An asparagine in a target loop, with an arginine as its next neighbour, is the most distinctive residue of this site: several side chains of the starting binder gathered around it. The target is a GAF domain-containing protein from Staphylococcus, possibly just one domain of it, and the binder is a nanobody, numbered sequentially along the chain. Structures and outcomes alike came from computation, and no binding was measured.

Target sequence: MNSVVATGYFNYQAALEEIREEEQFDFAAIALPEDDSHSAVIKWRHASGNLNNRYQLIVLRPGKGLAGLVIRTGSRMIIDDVNTVLSPNDKLSYPIVLSESLTAMVAIPLWHDNRVYGALLLGQRNGRPLPEGSEEIRINHRLGSFRDEIN

Starting nanobody: QVQLQESGGGLVQAGGSLRLSCAVSGSLSSKAAMGWYRQAPGKQREFVASILGDGNTSYRDSVKGRFTISRDNAKNTVYLQMNSLKPEDTAVYYCNADTLIDAENFKFESYWGQGTQVTVSS

This is the structural model for those sequences.
């Protein structure tokens, strides 16, 4: 069973698809831990615009990968140009970036009850730039009980 | 020596239905993601649908609600039920299996079928 936030009636997949279209991104995904424990692995539970099924196979230990880093720090990660910012070795540490061929991205922590429970990833391909204002994207109430700031 | 063999393609009128099957022979990880991709002439192969061993599914937005992927583990077969077919669904459909063979370095191994033609006439 997933975290307590996943037990509601909320359709995270539909909301994710809506956010991807509204914010004008090629790819979107939500990463969540498998359970509420400190040691829970992190998985990409929902995706929209994916090129393949590999996001479903990625399993991250706490603090690892793009999602693990965002969850640990509680800070947004913004990369305007993956190919100039990340070395080839850095890309190996972020398998979702490789498997979905992302060239730019915004990763946003998902807060619930003063904890970061997950991450929202929004990505672009083929050198398409991040939309204007991407660094200020707010989740507000679009993802059920998740917020992009402490309650 | 994993082999994937598609069947069930054909010619169908718009609004019709087809069911594709993918028979798996050989030893494939129970954690593999099984899926369907399609390729129309002059276009890149695109993701259609996938299913994990635990039943978790994923769909391309344009087929959601019309296509259903399913798995029969006893028969070692994956199915794609395609309803409300449109001319833009015309493509060669490929069965795929993806497994993660090195989690530390995120290396994947892919298996592909030969493809089955689906043609939707207006």

That asparagine is the target's N53, and at the start the binder's A33, Y37, F47 and S50 all met it. The target's R54, which begins a short helix, paired with the binder's D98, while CDR2 lay against Y55 and Q56 of the same helix. Two CDR3 phenylalanines, F106 and F108, reached the target's P95 and L57 respectively. Off to one side, the framework's D61 and K64 formed salt bridges with the target's R20 and E17. Every substitution below was made in the binder and compared with the best design so far.

G55D, in CDR2, was a predicted gain. Neither glycine nor aspartate held a steady contact with the target, so the effect was presumably indirect. The binder's N56 gained a backbone hydrogen bond to target Q56, and its S58 switched hydrogen-bond partners from target Y55 to N50. The binder's D61 lost a hydrogen bond to target S48, but also no longer sat close to the like-charged E17. D55 was carried forward.

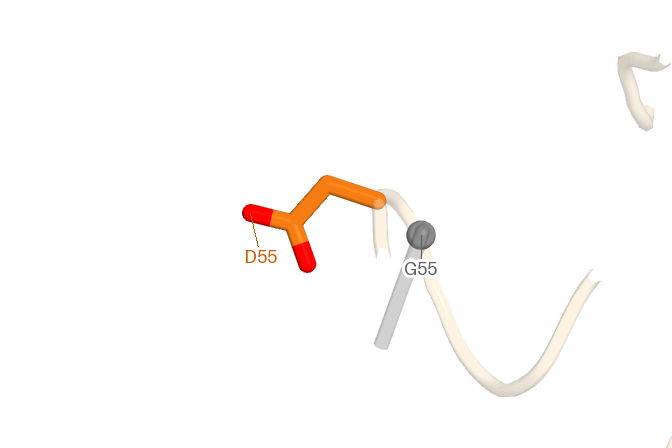
G55D, with the old binder laid onto the new pose and no target residue near enough to draw; close-ups show the old side chain in gray, the new in orange and target residues in blue. Dashes in these pictures mark polar contacts in a single prediction; the discussion ignores those that don't recur across predictions.

A33V, in CDR1, left predicted binding about where it was. Alanine lay against target N53 and L57 and made a backbone hydrogen bond to N53. Valine added contact with target Q56 but lacked that bond, so the trade may have evened out. Alanine stayed.

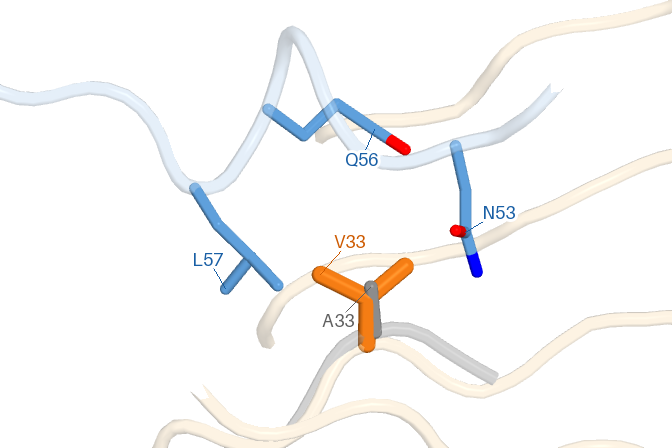
A33V with target N53, Q56 and L57.

With T99N in CDR3, the modelled interface deteriorated. Threonine had only grazed target L57, and asparagine made no steady contact. Among other shifts, the binder's N96 lost a hydrogen bond to target N53 and its K64 stopped resting against target E17. The branched threonine may help hold the loop in shape, and it was retained.

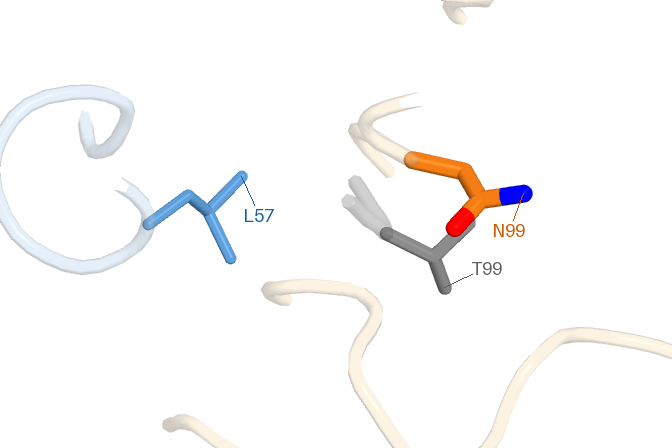
T99N with target L57.

F106M, further along CDR3, made no real difference to the prediction. Phenylalanine sat against target P95, and methionine kept that contact while also reaching target I58. This nonpolar patch seemed to accept a flexible chain as readily as a ring. The substitution was not kept.

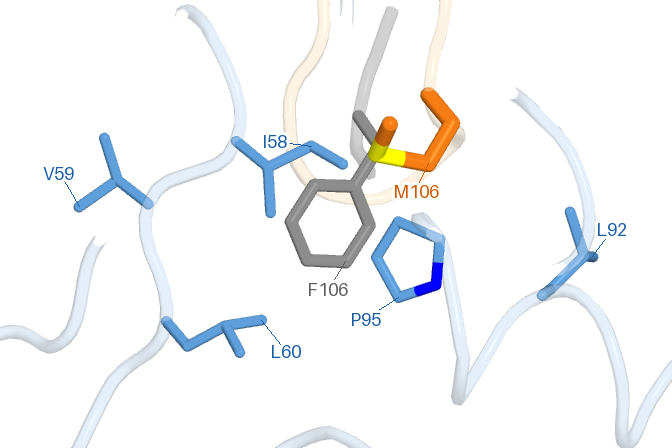
F106M with target I58, V59, L60, L92 and P95.

The CDR2 variant L52F was about as likely to bind as the best design so far, by the model. Leucine rested on target Q56, and the larger ring extended to target L57 as well. There was apparently room for it, but the added contact brought no clear benefit, and leucine remained.

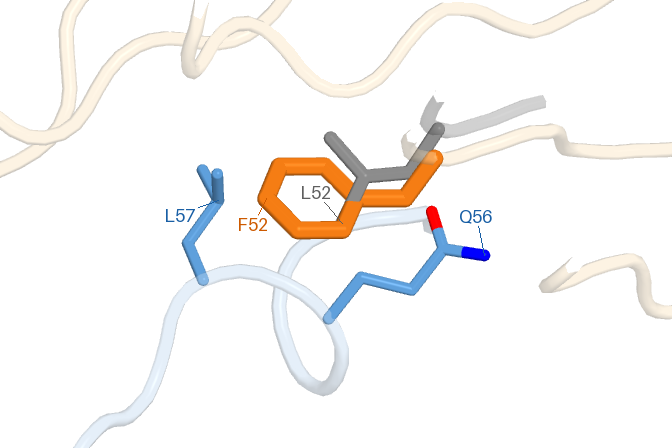
L52F with target Q56 and L57.

N56S, also in CDR2, was expected to hurt. The binder's asparagine had lain against target Q56 and hydrogen-bonded to it through both backbone and side chain. Serine scarcely reached that glutamine, probably because it is too short. The binder's S58 also went back from target N50 to Y55, and its N96 lost the bond to target N53. The variant was dropped.

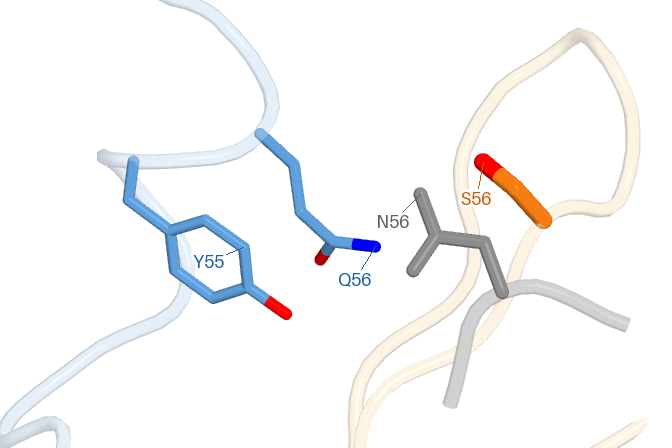
N56S with target Y55 and Q56.

L52I was predicted to bind more weakly. Isoleucine met target Q56 just as leucine had, so the contacts do not explain the result. Leucine and phenylalanine both branch further from the backbone than isoleucine, which might suit this position better. Leucine was kept.

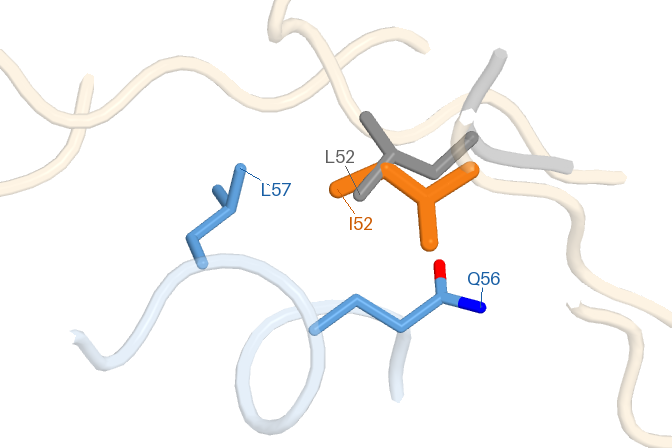
L52I with target Q56 and L57.

S58D, in CDR2, was a large predicted loss. Serine had hydrogen-bonded to target N50 and sat against the ring of target Y55. With aspartate the model could not place the binder with confidence, leaving no new contacts to interpret. A larger, charged group may be hard to fit between those residues, and serine stayed.

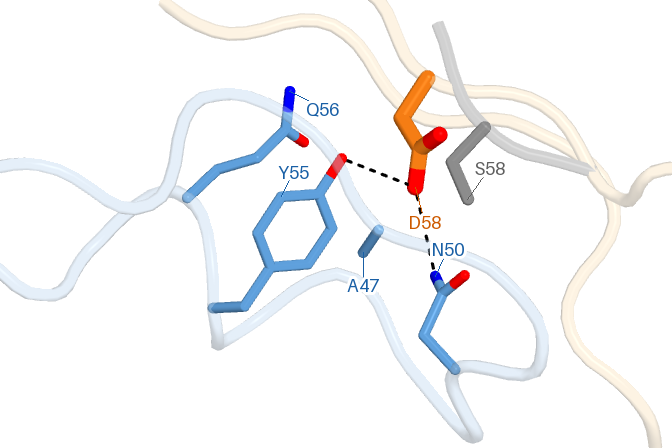
S58D with target A47, N50, Y55 and Q56.

N56G made the design less likely to bind, by the model. Glycine preserved the backbone hydrogen bond to target Q56 but gave up the side-chain bond and the close contact. Taken with the serine variant, this suggested that the side chain itself contributed. Glycine was not adopted.

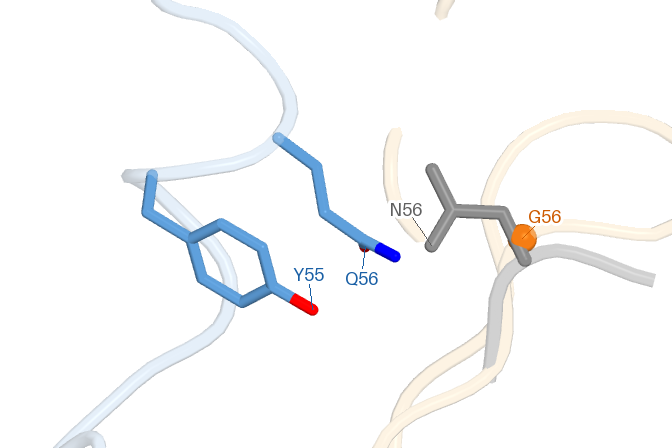
N56G with target Y55 and Q56.

For N56D, the prediction was essentially unchanged. Aspartate, nearly the same shape as asparagine, reproduced both kinds of hydrogen bond to target Q56 and lay against it as before. The binder's D98 also picked up contact with target N53. Across the three replacements, reach and hydrogen bonding seemed to matter more than charge. Asparagine remained in place.

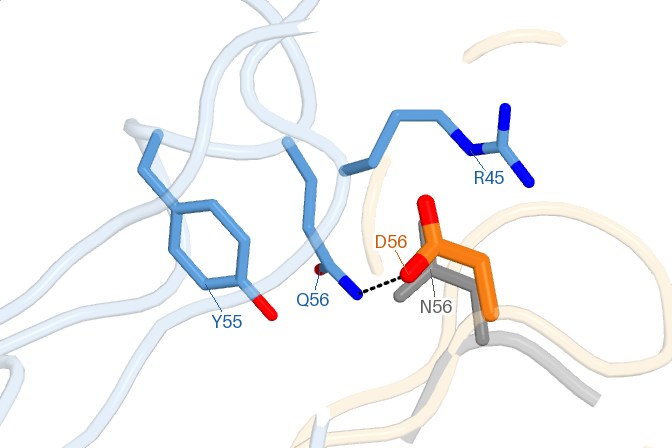
N56D with target R45, Y55 and Q56.

The modelled interface deteriorated sharply with S50I, at the start of CDR2. Serine had been tucked against target N53 while hydrogen-bonding to target Q56, and the isoleucine variant yielded no reliable complex. A bulky hydrocarbon cannot make that bond and would probably crowd both target amides. It was discarded.

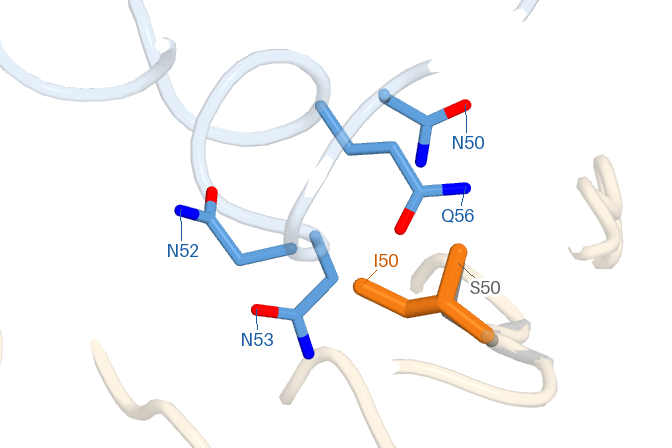
S50I laid onto the earlier design's pose, with target N50, N52, N53 and Q56.

S50D was expected to hurt badly, and it too left the binding pose uncertain. Aspartate is polar, so polarity alone did not substitute for serine's fit against target N53 and Q56. Both replacements are larger than serine, which points to limited space, and burying a charge may have added to the cost. Serine was retained.

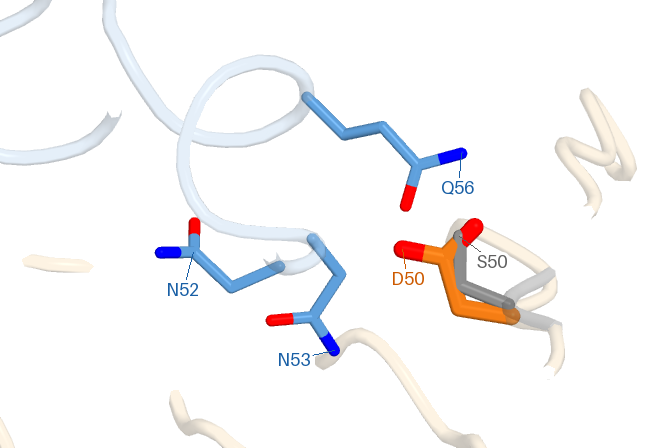
S50D laid onto the earlier design's pose, with target N52, N53 and Q56.

A33S was predicted to bind more tightly. Serine kept alanine's backbone hydrogen bond to target N53 and its contacts with N53 and L57, then added hydrogen bonds to both target N53 and Q56. Valine had offered only more nonpolar bulk here, whereas a small hydroxyl could pair with the two amides, which probably explains the difference. S33 joined D55 in the best design so far.

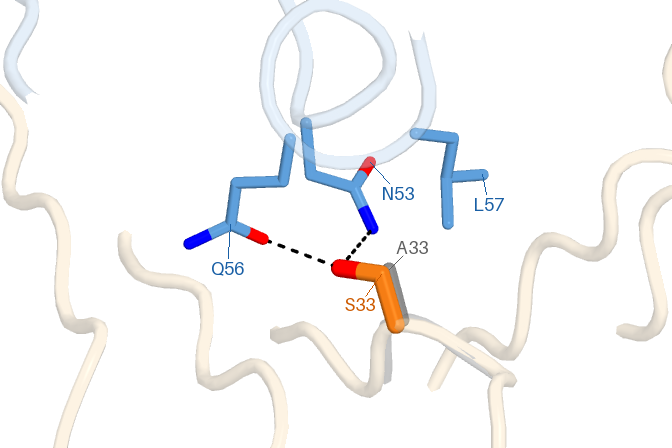
A33S with target N53, Q56 and L57.

L100F, in CDR3, brought a large predicted loss. Leucine had only brushed target L57, while phenylalanine pressed against it, and the binder's S58 regained a hydrogen bond to target Y55. These contacts do not account for the drop, although the ring may have strained the loop. Leucine stayed.

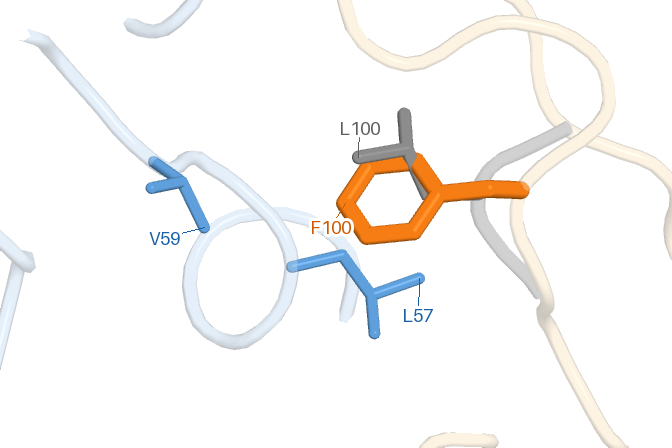
L100F with target L57 and V59.

D98P made the binder far less likely to bind, by the model. The CDR3 aspartate had formed a salt bridge with target R54, and with proline no trustworthy pose emerged. Proline removes the charge, lacks a backbone NH and restricts the chain, so lost pairing and a distorted loop are both plausible causes. It was not carried forward.

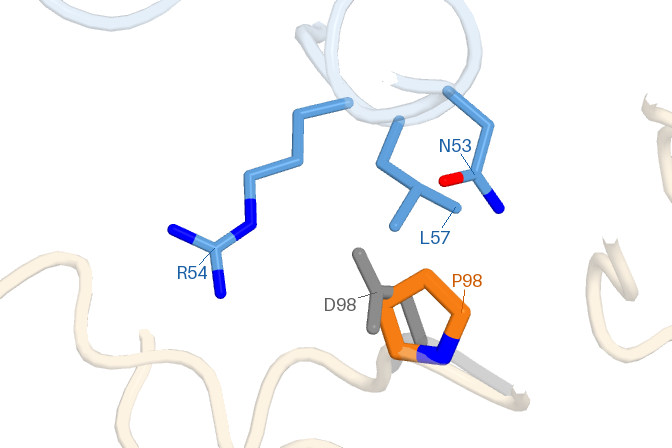
D98P laid onto the earlier design's pose, with target N53, R54 and L57.

F108Y, in CDR3, was expected neither to help nor to hurt. Both rings lay against target R54 and L57, and the added hydroxyl found no hydrogen-bond partner on the target. Elsewhere, the binder's S58 bonded to target Y55 and its F47 lost contact with target N53. The shared ring seemed to be the useful part, and phenylalanine was kept.

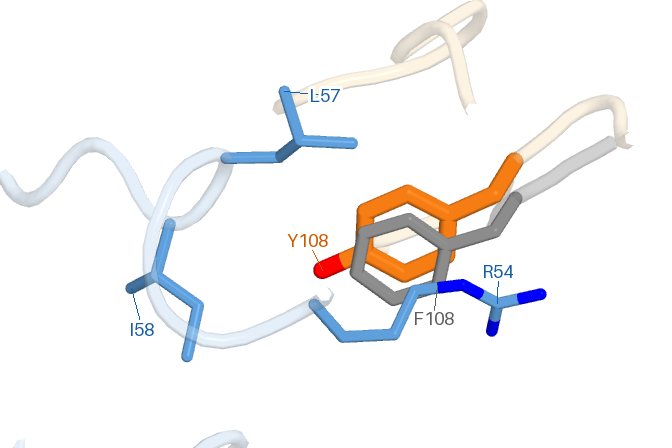
F108Y with target R54, L57 and I58.

With D98E, the modelled interface improved. Aspartate had supplied just the salt bridge to target R54. Glutamate preserved it and also settled against both N53 and R54 of the target. Its extra methylene probably allowed a closer fit while keeping the negative charge that proline had removed. E98 was carried forward with S33 and D55.

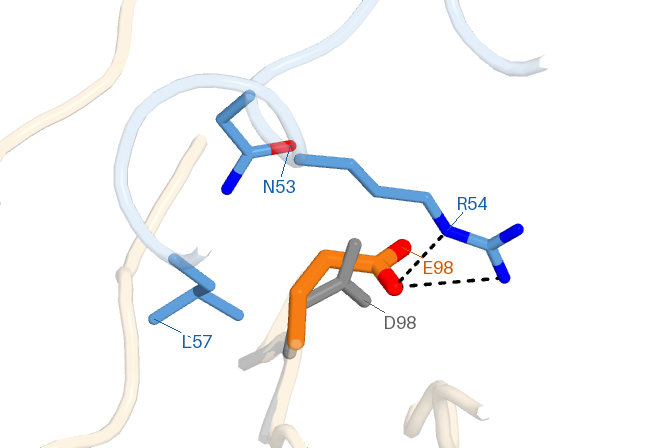
D98E with target N53, R54 and L57.

K107R, in CDR3, was neutral in the prediction. Neither lysine nor arginine touched the target steadily, and exchanging one long positive side chain for another away from the contact surface would be expected to do little. Lysine remained.

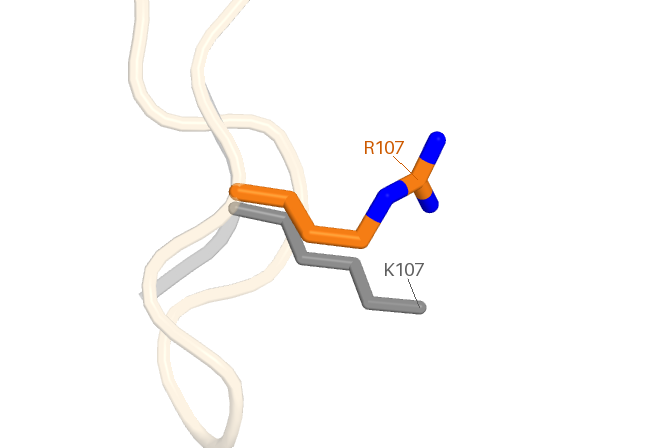
K107R, with no target residue near enough to draw.

The best design overall was A33S/G55D/D98E. It had a confidently modelled interface and was predicted to be far more likely to bind than the starting nanobody.

Final nanobody: QVQLQESGGGLVQAGGSLRLSCAVSGSLSSKASMGWYRQAPGKQREFVASILGDDNTSYRDSVKGRFTISRDNAKNTVYLQMNSLKPEDTAVYYCNAETLIDAENFKFESYWGQGTQVTVSS

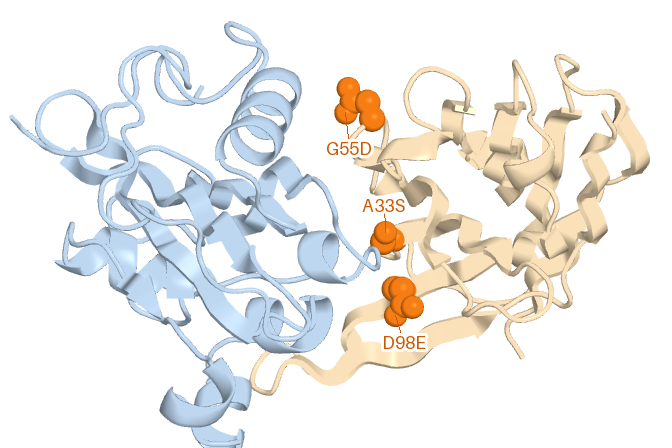
The whole final complex, with the target in pale blue, the binder in pale orange and the side chains that differ from the start as orange spheres.

For this target, the predictions favor a close polar fit around its N53 and Q56. On the binder, that means small hydroxyl side chains at 33 and 50, and asparagine or aspartate at 56 to reach the glutamine. Serine at 58 suits the spot beside target N50 and Y55. Target R54 calls for an acid at binder position 98, with glutamate preferred to aspartate. Aspartate at binder position 55 is favored too, apparently through its effect on the surrounding contacts.

The nonpolar contacts look more forgiving: the model accepts leucine or phenylalanine at binder position 52, phenylalanine or methionine at 106, and phenylalanine or tyrosine at 108. The binder's Y37, F47, N96 and S110 also met the target's N53 or R54, and its D61 and K64 kept their salt bridges, but none of these was varied, so their individual worth is unknown.

The predictions argue most strongly against bulk or negative charge at binder position 50, aspartate at 58, proline at 98 and phenylalanine at 100. They also disfavor shortening residue 56, isoleucine at 52 and asparagine at 99. Simply adding nonpolar contact brought no predicted gain here, and the model preferred side chains sized to pair with the target's amides and its arginine.